Side-chain replacements in a minibinder against UPF0235 protein DTO96_100854

A binder to a small protein with a mixed charged, polar and hydrophobic surface has a chemical problem to solve: it must cover nonpolar groups while supplying a partner for each polar group it takes away from water. The target here is UPF0235 protein DTO96_100854 from Betaproteobacteria, possibly a single domain of it, and the binder has 87 residues. All structures and outcomes described are model predictions, and none comes from experiment.

Target sequence: MIYLQERGGDVWLQVHVQPGAKHTAWAGEYGERIKIRLNAPPVEGRANTALTVWLAQQFGCVARNVVVLKGELSRTKTVCFSGMAGQYEEMRDRIALALRG

Starting binder: SEEELAEISIVIPLEEKIEPSDLEEIKRRAKEIFPNVRVVNINNVDNGKSALLFEIKLPGNEMSDEEIRRKLEEIVEEVLRKRREKQ

Predicted structure:
């Protein structure tokens, strides 16, 4: 899974965000990124809270540990799950299952 | 015979935006343990979330990722504890 990587005790997720959706959902793979349709207004800088909260819910982790590392003002973002490298396989499997449905 | 360096990235979330003097102190202390460490200050404008990204190059068998994280967390916690005492 090219967009989900273990790095130094953390997990990094490469995302492409499409704001303005009614419901936040995984929206398939696009290149080397995973696409997320995001329930957030298409206003510069407004997506990161909705994105990080939703991602924390998907993996059952504390939102404080979910950080946008790159692309804060861009639709192409790098998200870090701090301290979660031990959960990489479970996270990969959850994404894979979600994309099948 | 030449030892290969591994690149290690550690992200430590912060509860608040960090002052420049505290960032410099964290960098100084981190370099005492990891001489080639690079530290990037991350601030997300829309949610006020902050973090430090540490990029370190080490021989791959010298220290576990967990031990590196613990040492960096101790540095961050000590520096930020001293700042709170000044409030």
């Amino acid at each position: 899974m090219i967009y989900l990587q273990e790095r130094g005790g953390d997990v990094w997720l490469q995302v492409h965000v499409q704001p303005g959706a009614k419901h936040t959902a995984w929206a398939g793979e696009y290149g080397e990124r995973i696409k997320i349709r995001l329930n957030a207004p298409p206003v510069e800088g407004r997506a990161n809270t909705a994105l990080t909260v939703w991602l924390a819910q998907q993996f059952g982790c504390v939102a404080r540990n979910v950080v946008v590392l790159k692309g804060e003002l861009s639709r192409t973002k790098t998200v870090c799950f701090s301290g979660m490298a031990g959960q990489y396989e479970e996270m990969r499997d959850r994404i894979a299952l979600a994309l099948r449905g | 015979s030449e030892e290969e360096l591994a690149e290690i990235s550690i992200v430590i979330p912060l509860e608040e935006k960090i002052e420049p003097s505290d960032l410099e102190e964290i960098k100084r202390r981190a370099k005492e343990i990891f001489p080639n460490v690079r530290v990037v200050n991350i601030n997300n404008v829309d949610n006020g979330k902050s973090a430090l990204l540490f990029e370190i190059k080490l021989p791959g068998n010298e220290m576990s990722d967990e031990e590196i994280r613990r040492k960096l967390e101790e540095i961050v916690e000590e520096v930020l504890r001293k700042r709170r005492e000044k409030q």

Each trial modifies the baseline, the best design so far, and is compared with it. The first baseline is the starting binder, which has no reliable modelled placement on the target. Replacements always refer to the binder.

Trial 1. The variant with S9G, in the first strand, and N47Q, in a loop, is predicted to bind about as well as the baseline. One replacement removes a hydroxyl-bearing side chain and the other lengthens an amide. Neither design docks convincingly, so no contacts can be compared, and the baseline stands.

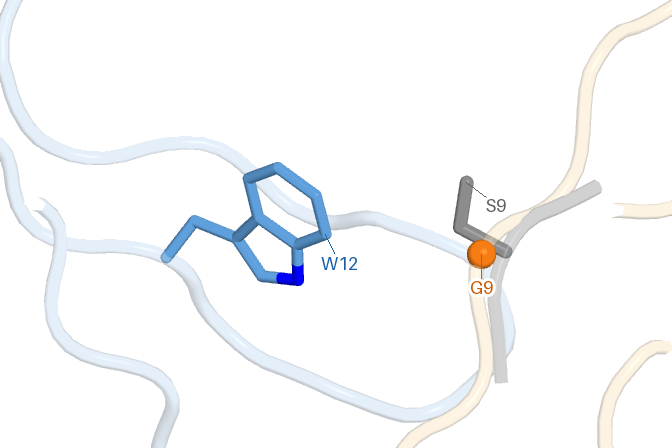
S9G is shown with target W12; in close-ups the old side chain is gray, the new one orange and target residues blue. Each close-up shows one of several predicted models, with close polar atoms joined by dashes; the text follows the consensus of the predictions, so the two can differ.

Trial 2. N44S, in the second strand, together with R69K, in the second helix, weakens predicted affinity. The pair shortens a polar side chain and trades guanidinium for an amine of the same charge. The binder's placement remains uncertain, leaving the loss unexplained, and both are dropped.

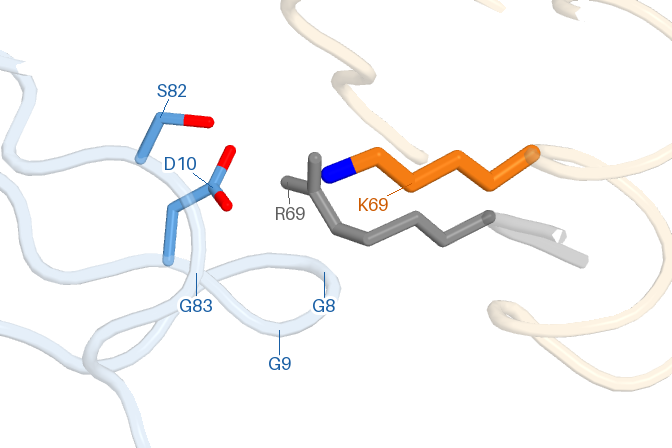
R69K is shown with target G8, G9, D10, S82 and G83.

Trial 3. Combining N44I and N47D makes no appreciable difference to computed binding. A branched hydrocarbon in the second strand and a negative charge in the following loop still yield no dependable complex. Neither is kept.

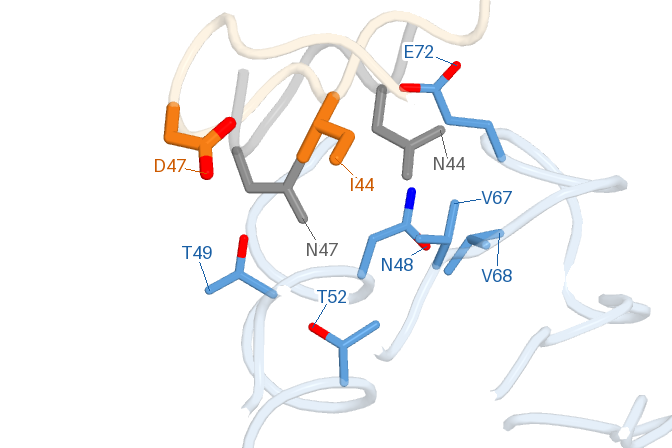
N44I and N47D are shown with target N48, T49, T52, V67, V68 and E72.

Trial 4. The P13Q, N43Y and V45W variant is modelled as a worse binder than the baseline. It removes a proline from the first strand and adds aromatic rings to the second strand and the adjoining loop. Without a trustworthy structure the decline cannot be traced to a contact, and the set is discarded.

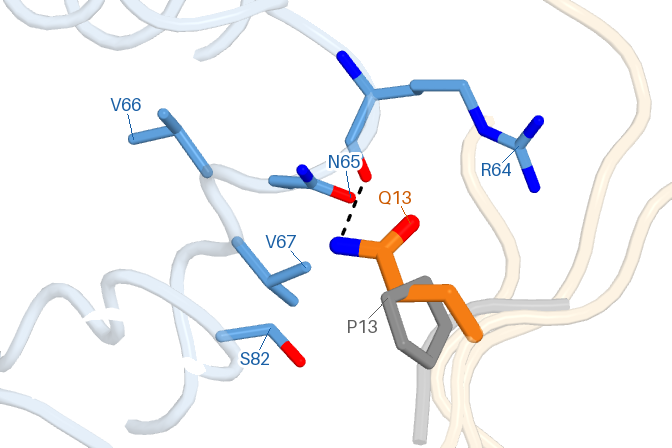
P13Q is shown with target R64, N65, V66, V67 and S82.

Trial 5. The neighbouring loop replacements V45W and D46K lower predicted affinity. They add bulk and reverse a charge, and again the binder finds no clear placement. W45 has now appeared in two unfavorable variants, though never alone, and the starting binder remains the baseline.

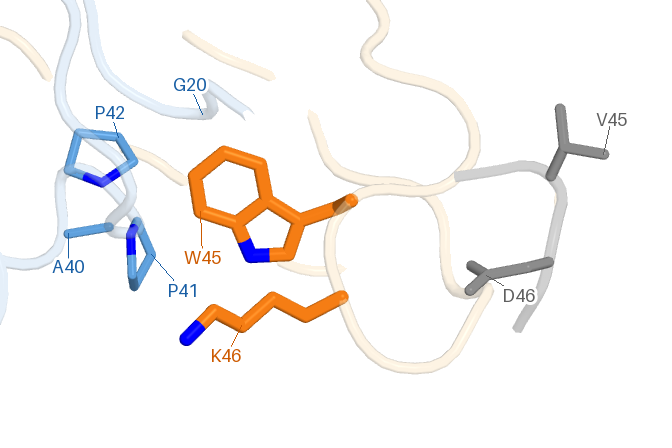
D46K and V45W are shown with target G20, A40, P41 and P42, with the old binder laid onto the new pose.

Trial 6. S9P with V45K is predicted to help binding. A well-defined complex now emerges. Binder P9, in the first strand, rests against target R7 and W12, while binder K45, in the loop, lies against target E72 and makes a backbone hydrogen bond to it. A proline ring plausibly suits the flat face of tryptophan, and a positive side chain suits the vicinity of glutamate, although no salt bridge is seen. The credit cannot be divided, and both replacements enter the baseline.

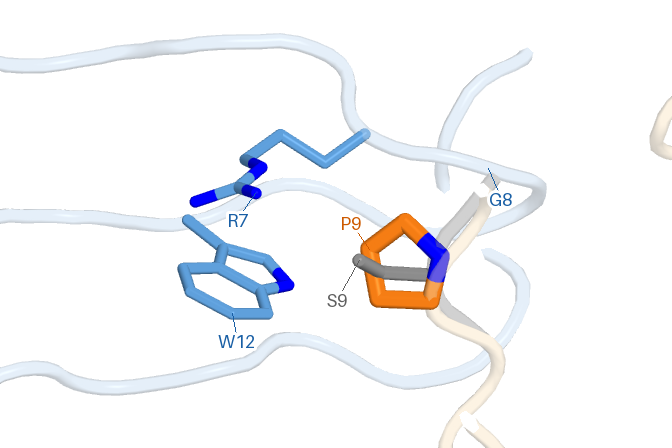
S9P is shown with target R7, G8 and W12.

Trial 7. The variant carrying N43P and D65V is predicted to be a far better binder than the baseline. Position 43, in the second strand, only grazes target E72 before and after. Position 65, in the second helix, sits against target G8 as either aspartate or valine, while binder I10 loses its contact with that glycine. These contacts do not explain so large a gain. Removing a carboxylate from a packed position may lower the cost of shedding water, or proline may restrain the backbone usefully. Both are carried forward.

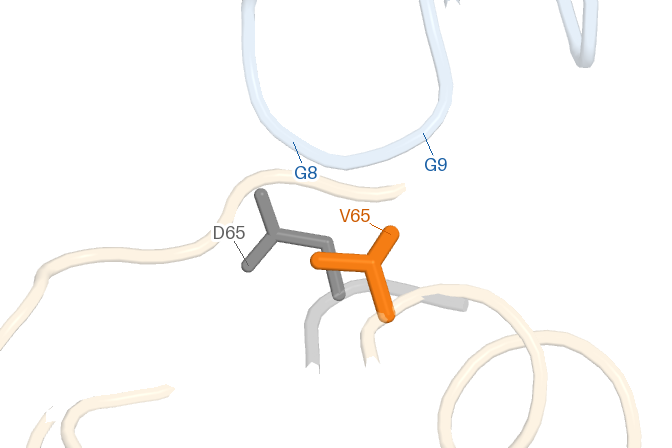
D65V is shown with target G8 and G9.

Trial 8. I12A, D46L and R69E together sharply weaken predicted affinity. The defined complex is lost. In the baseline, binder D46 hydrogen-bonds to target T49, including its backbone, and binder R69 forms a salt bridge with target D10 and a hydrogen bond to target S82. Leucine's side chain cannot make hydrogen bonds, and glutamate would be expected to repel D10. Binder I12, in the first strand, has no persistent target contact but might support the fold. None of the replacements is kept.

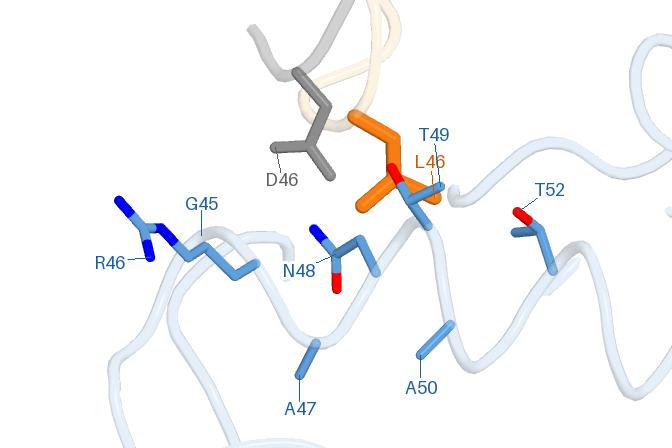
D46L is shown with target G45, R46, A47, N48, T49, A50 and T52, with the variant laid onto the earlier design's pose.

Trial 9. D46L on its own hurts computed binding. The complex survives, with the leucine against target G45 and T49, but the hydrogen bonds to T49 disappear. Nonpolar contact seems a poor substitute at this polar stretch of target helix. The loss is smaller than in trial 8, suggesting that I12A, R69E or both added to the damage there. D46 stays.

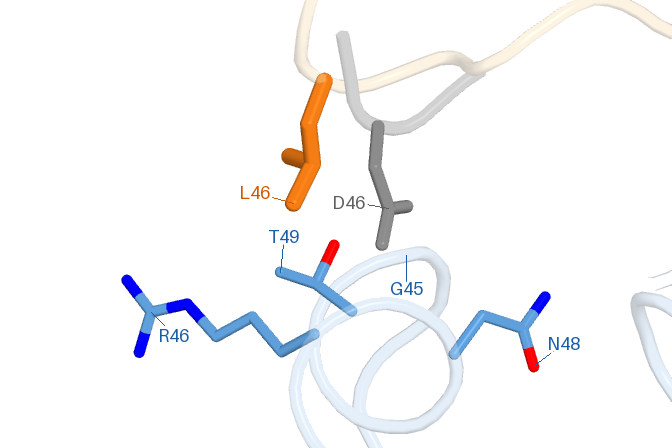
D46L is shown with target G45, R46, N48 and T49.

Trial 10. The I12D, V65Q and R69T variant is modelled as a far worse binder than the baseline. It no longer docks reliably. Threonine lacks the charge and reach with which binder R69 engages target D10 and S82, glutamine is longer than the valine lying against target G8, and aspartate puts charge at a formerly hydrophobic strand position. As in trial 8, positions 12 and 69 change together, so their roles cannot be separated. The baseline is retained.

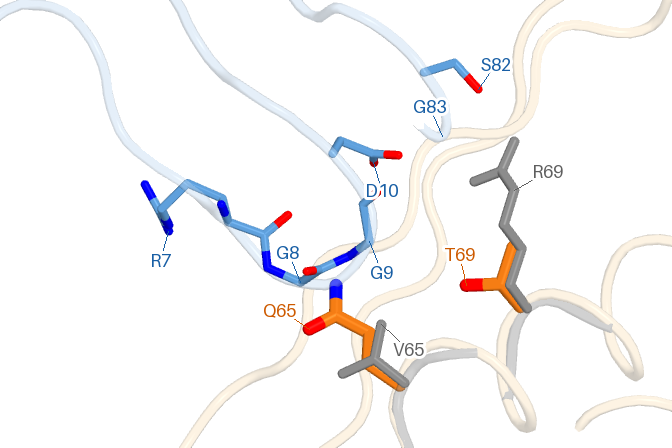
R69T and V65Q are shown with target R7, G8, G9, D10, S82 and G83, with the variant laid onto the earlier design's pose.

Trial 11. K49R leaves predicted affinity essentially as it is. Neither side chain at this third-strand position keeps a consistent contact with the target, and the positive charge is conserved, which probably accounts for the indifference. The replacement is not adopted here.

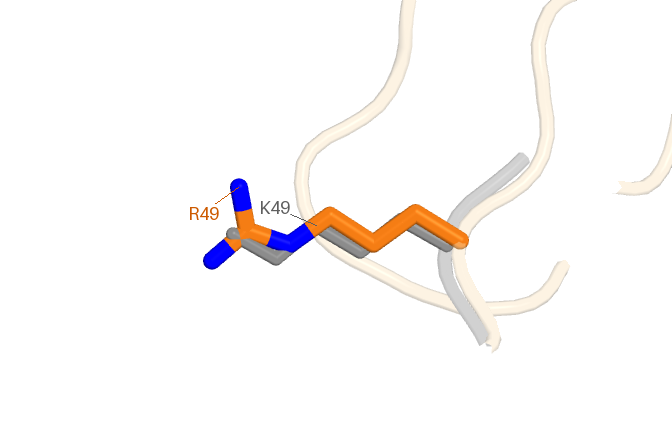
K49R is shown, with no target residue close enough to be drawn.

Trial 12. N44Q is expected to help binding. The asparagine only brushes target E72, whereas the glutamine hydrogen-bonds to the backbone of target V68. The extra methylene presumably lets the amide reach that strand. Binder D46 also gains contact with target N48, though it comes near the like charge of target E72. Q44 joins the baseline, with the gain attributable to this single replacement.

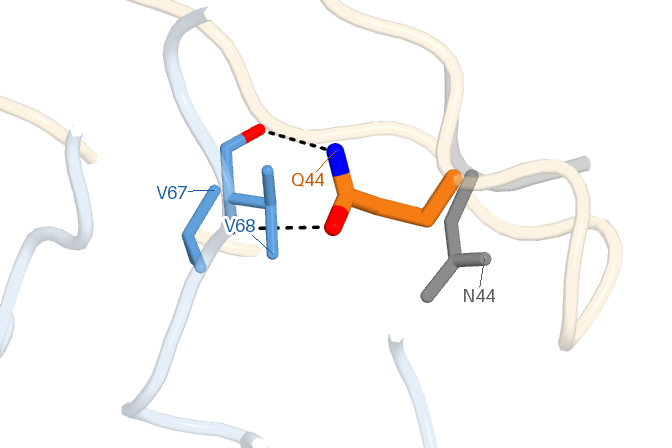
N44Q is shown with target V67 and V68.

Trial 13. The D46S and V65N variant is predicted to bind about as well as the baseline. Binder S46 still touches target N48 and T49, but gives up the aspartate's hydrogen bonds to them and its contact with target R46. It also removes the negative charge near target E72. Binder N65 stays against target G8 and adds a hydrogen bond to its backbone. Gains and losses may cancel, or both positions may simply tolerate small polar residues. Neither replacement is kept.

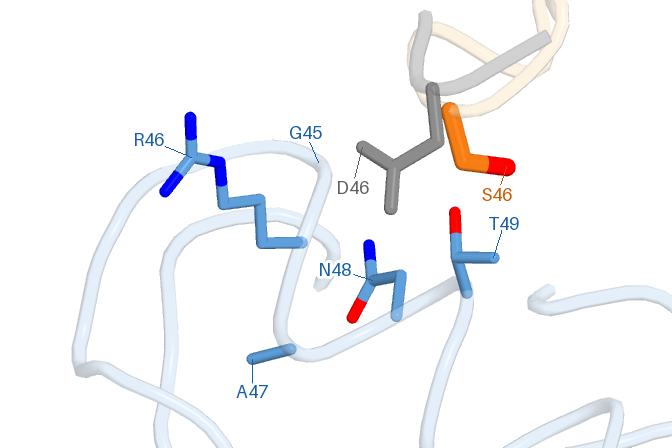
D46S is shown with target G45, R46, A47, N48 and T49.

Trial 14. P9Y, D46R and V65T together greatly reduce predicted affinity. Binder Y9 still contacts target R7 and W12, and binder T65 still contacts target G8. The new arginine at binder position 46 loses the hydrogen bonds to target N48 and T49, reaching instead to target T52 and the backbone of A63 and V66. Binder K45 gains a salt bridge with target E44. The new bonds do not explain the decline; the larger side chains may disturb the fit, but none is tested alone. All are discarded.

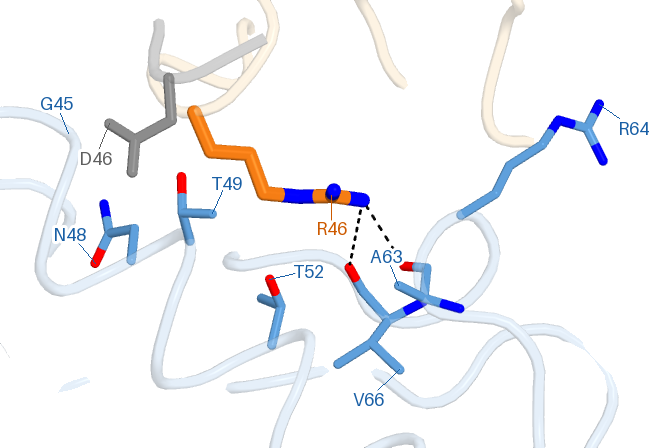
D46R is shown with target G45, N48, T49, T52, A63, R64 and V66.

Trial 15. V11L with I42D badly hurts computed binding. No dependable complex remains. In the baseline, binder V11 makes backbone hydrogen bonds with target D10 and S82 and fits against target V67, L69 and C80, while binder I42, in the second strand, also touches L69. Leucine may crowd this hydrophobic patch, and aspartate would bring a charge against it. Either could be responsible, and both original residues stay.

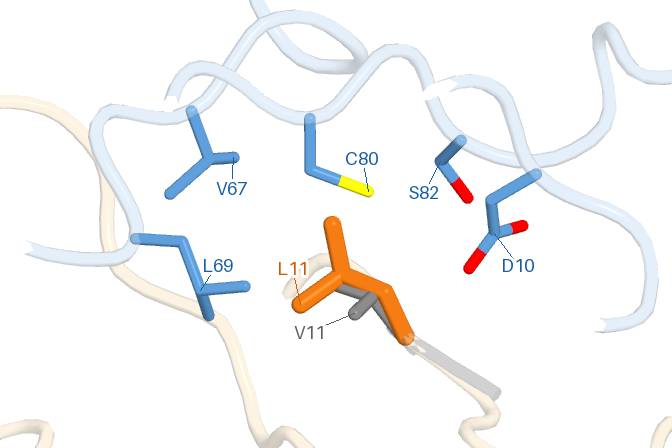
V11L is shown with target D10, V67, L69, C80 and S82.

Trial 16. The I10T, K45R and K49R variant is predicted to be a better binder than the baseline. Binder R45 preserves the lysine's packing and backbone hydrogen bond with target E72. Binder T10 skims target D10 but no longer G9, and binder R49 just reaches target R64. Elsewhere, binder V65 gains contact with target G9, and binder D46 is no longer close to E72. These shifts may ease packing and repulsion, but no one replacement can be credited, and K49R alone was neutral on an earlier baseline. All three are kept.

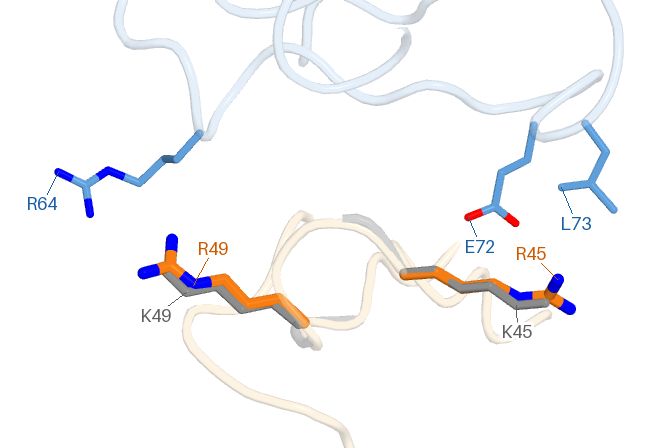
K45R and K49R are shown with target R64, E72 and L73.

The design from trial 16 is the best overall. It differs from the start by S9P, I10T, N43P, N44Q, V45R, K49R and D65V, is predicted to bind far better, and has a confidently modelled interface.

Final binder: SEEELAEIPTVIPLEEKIEPSDLEEIKRRAKEIFPNVRVVNIPQRDNGRSALLFEIKLPGNEMSVEEIRRKLEEIVEEVLRKRREKQ

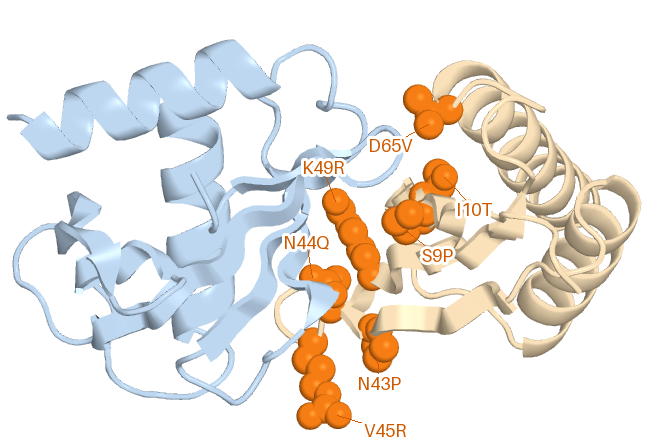
The final complex is shown with the target pale blue, the binder pale orange and the side chains that differ from the start as orange spheres.

For this target, the predictions favor a compact hydrophobic centre surrounded by matched polar groups. Binder V11 and I42 cover target L69, with V11 also touching C80 and bonding through its backbone to D10 and S82. Binder A51 and P13 lie against target V67 and S82, respectively. Toward one edge, the favored residues are proline at 9 against target R7 and W12, a modest uncharged residue at 65 against target G8 and G9, and arginine at 69 for target D10 and S82. Toward the other, they are glutamine at 44 for the target V68 backbone, lysine or arginine at 45 beside target E72, and a small polar residue at 46, with aspartate hydrogen-bonding to target T49. Binder E15 adds a salt bridge with target R64, although no trial tests it.

The predictions disfavor leucine at binder position 46. On the weaker evidence of combined replacements, they also disfavor long basic side chains there, tryptophan at 45, extra bulk at 9 or 11, negative charge at 42, and giving up I12 or R69.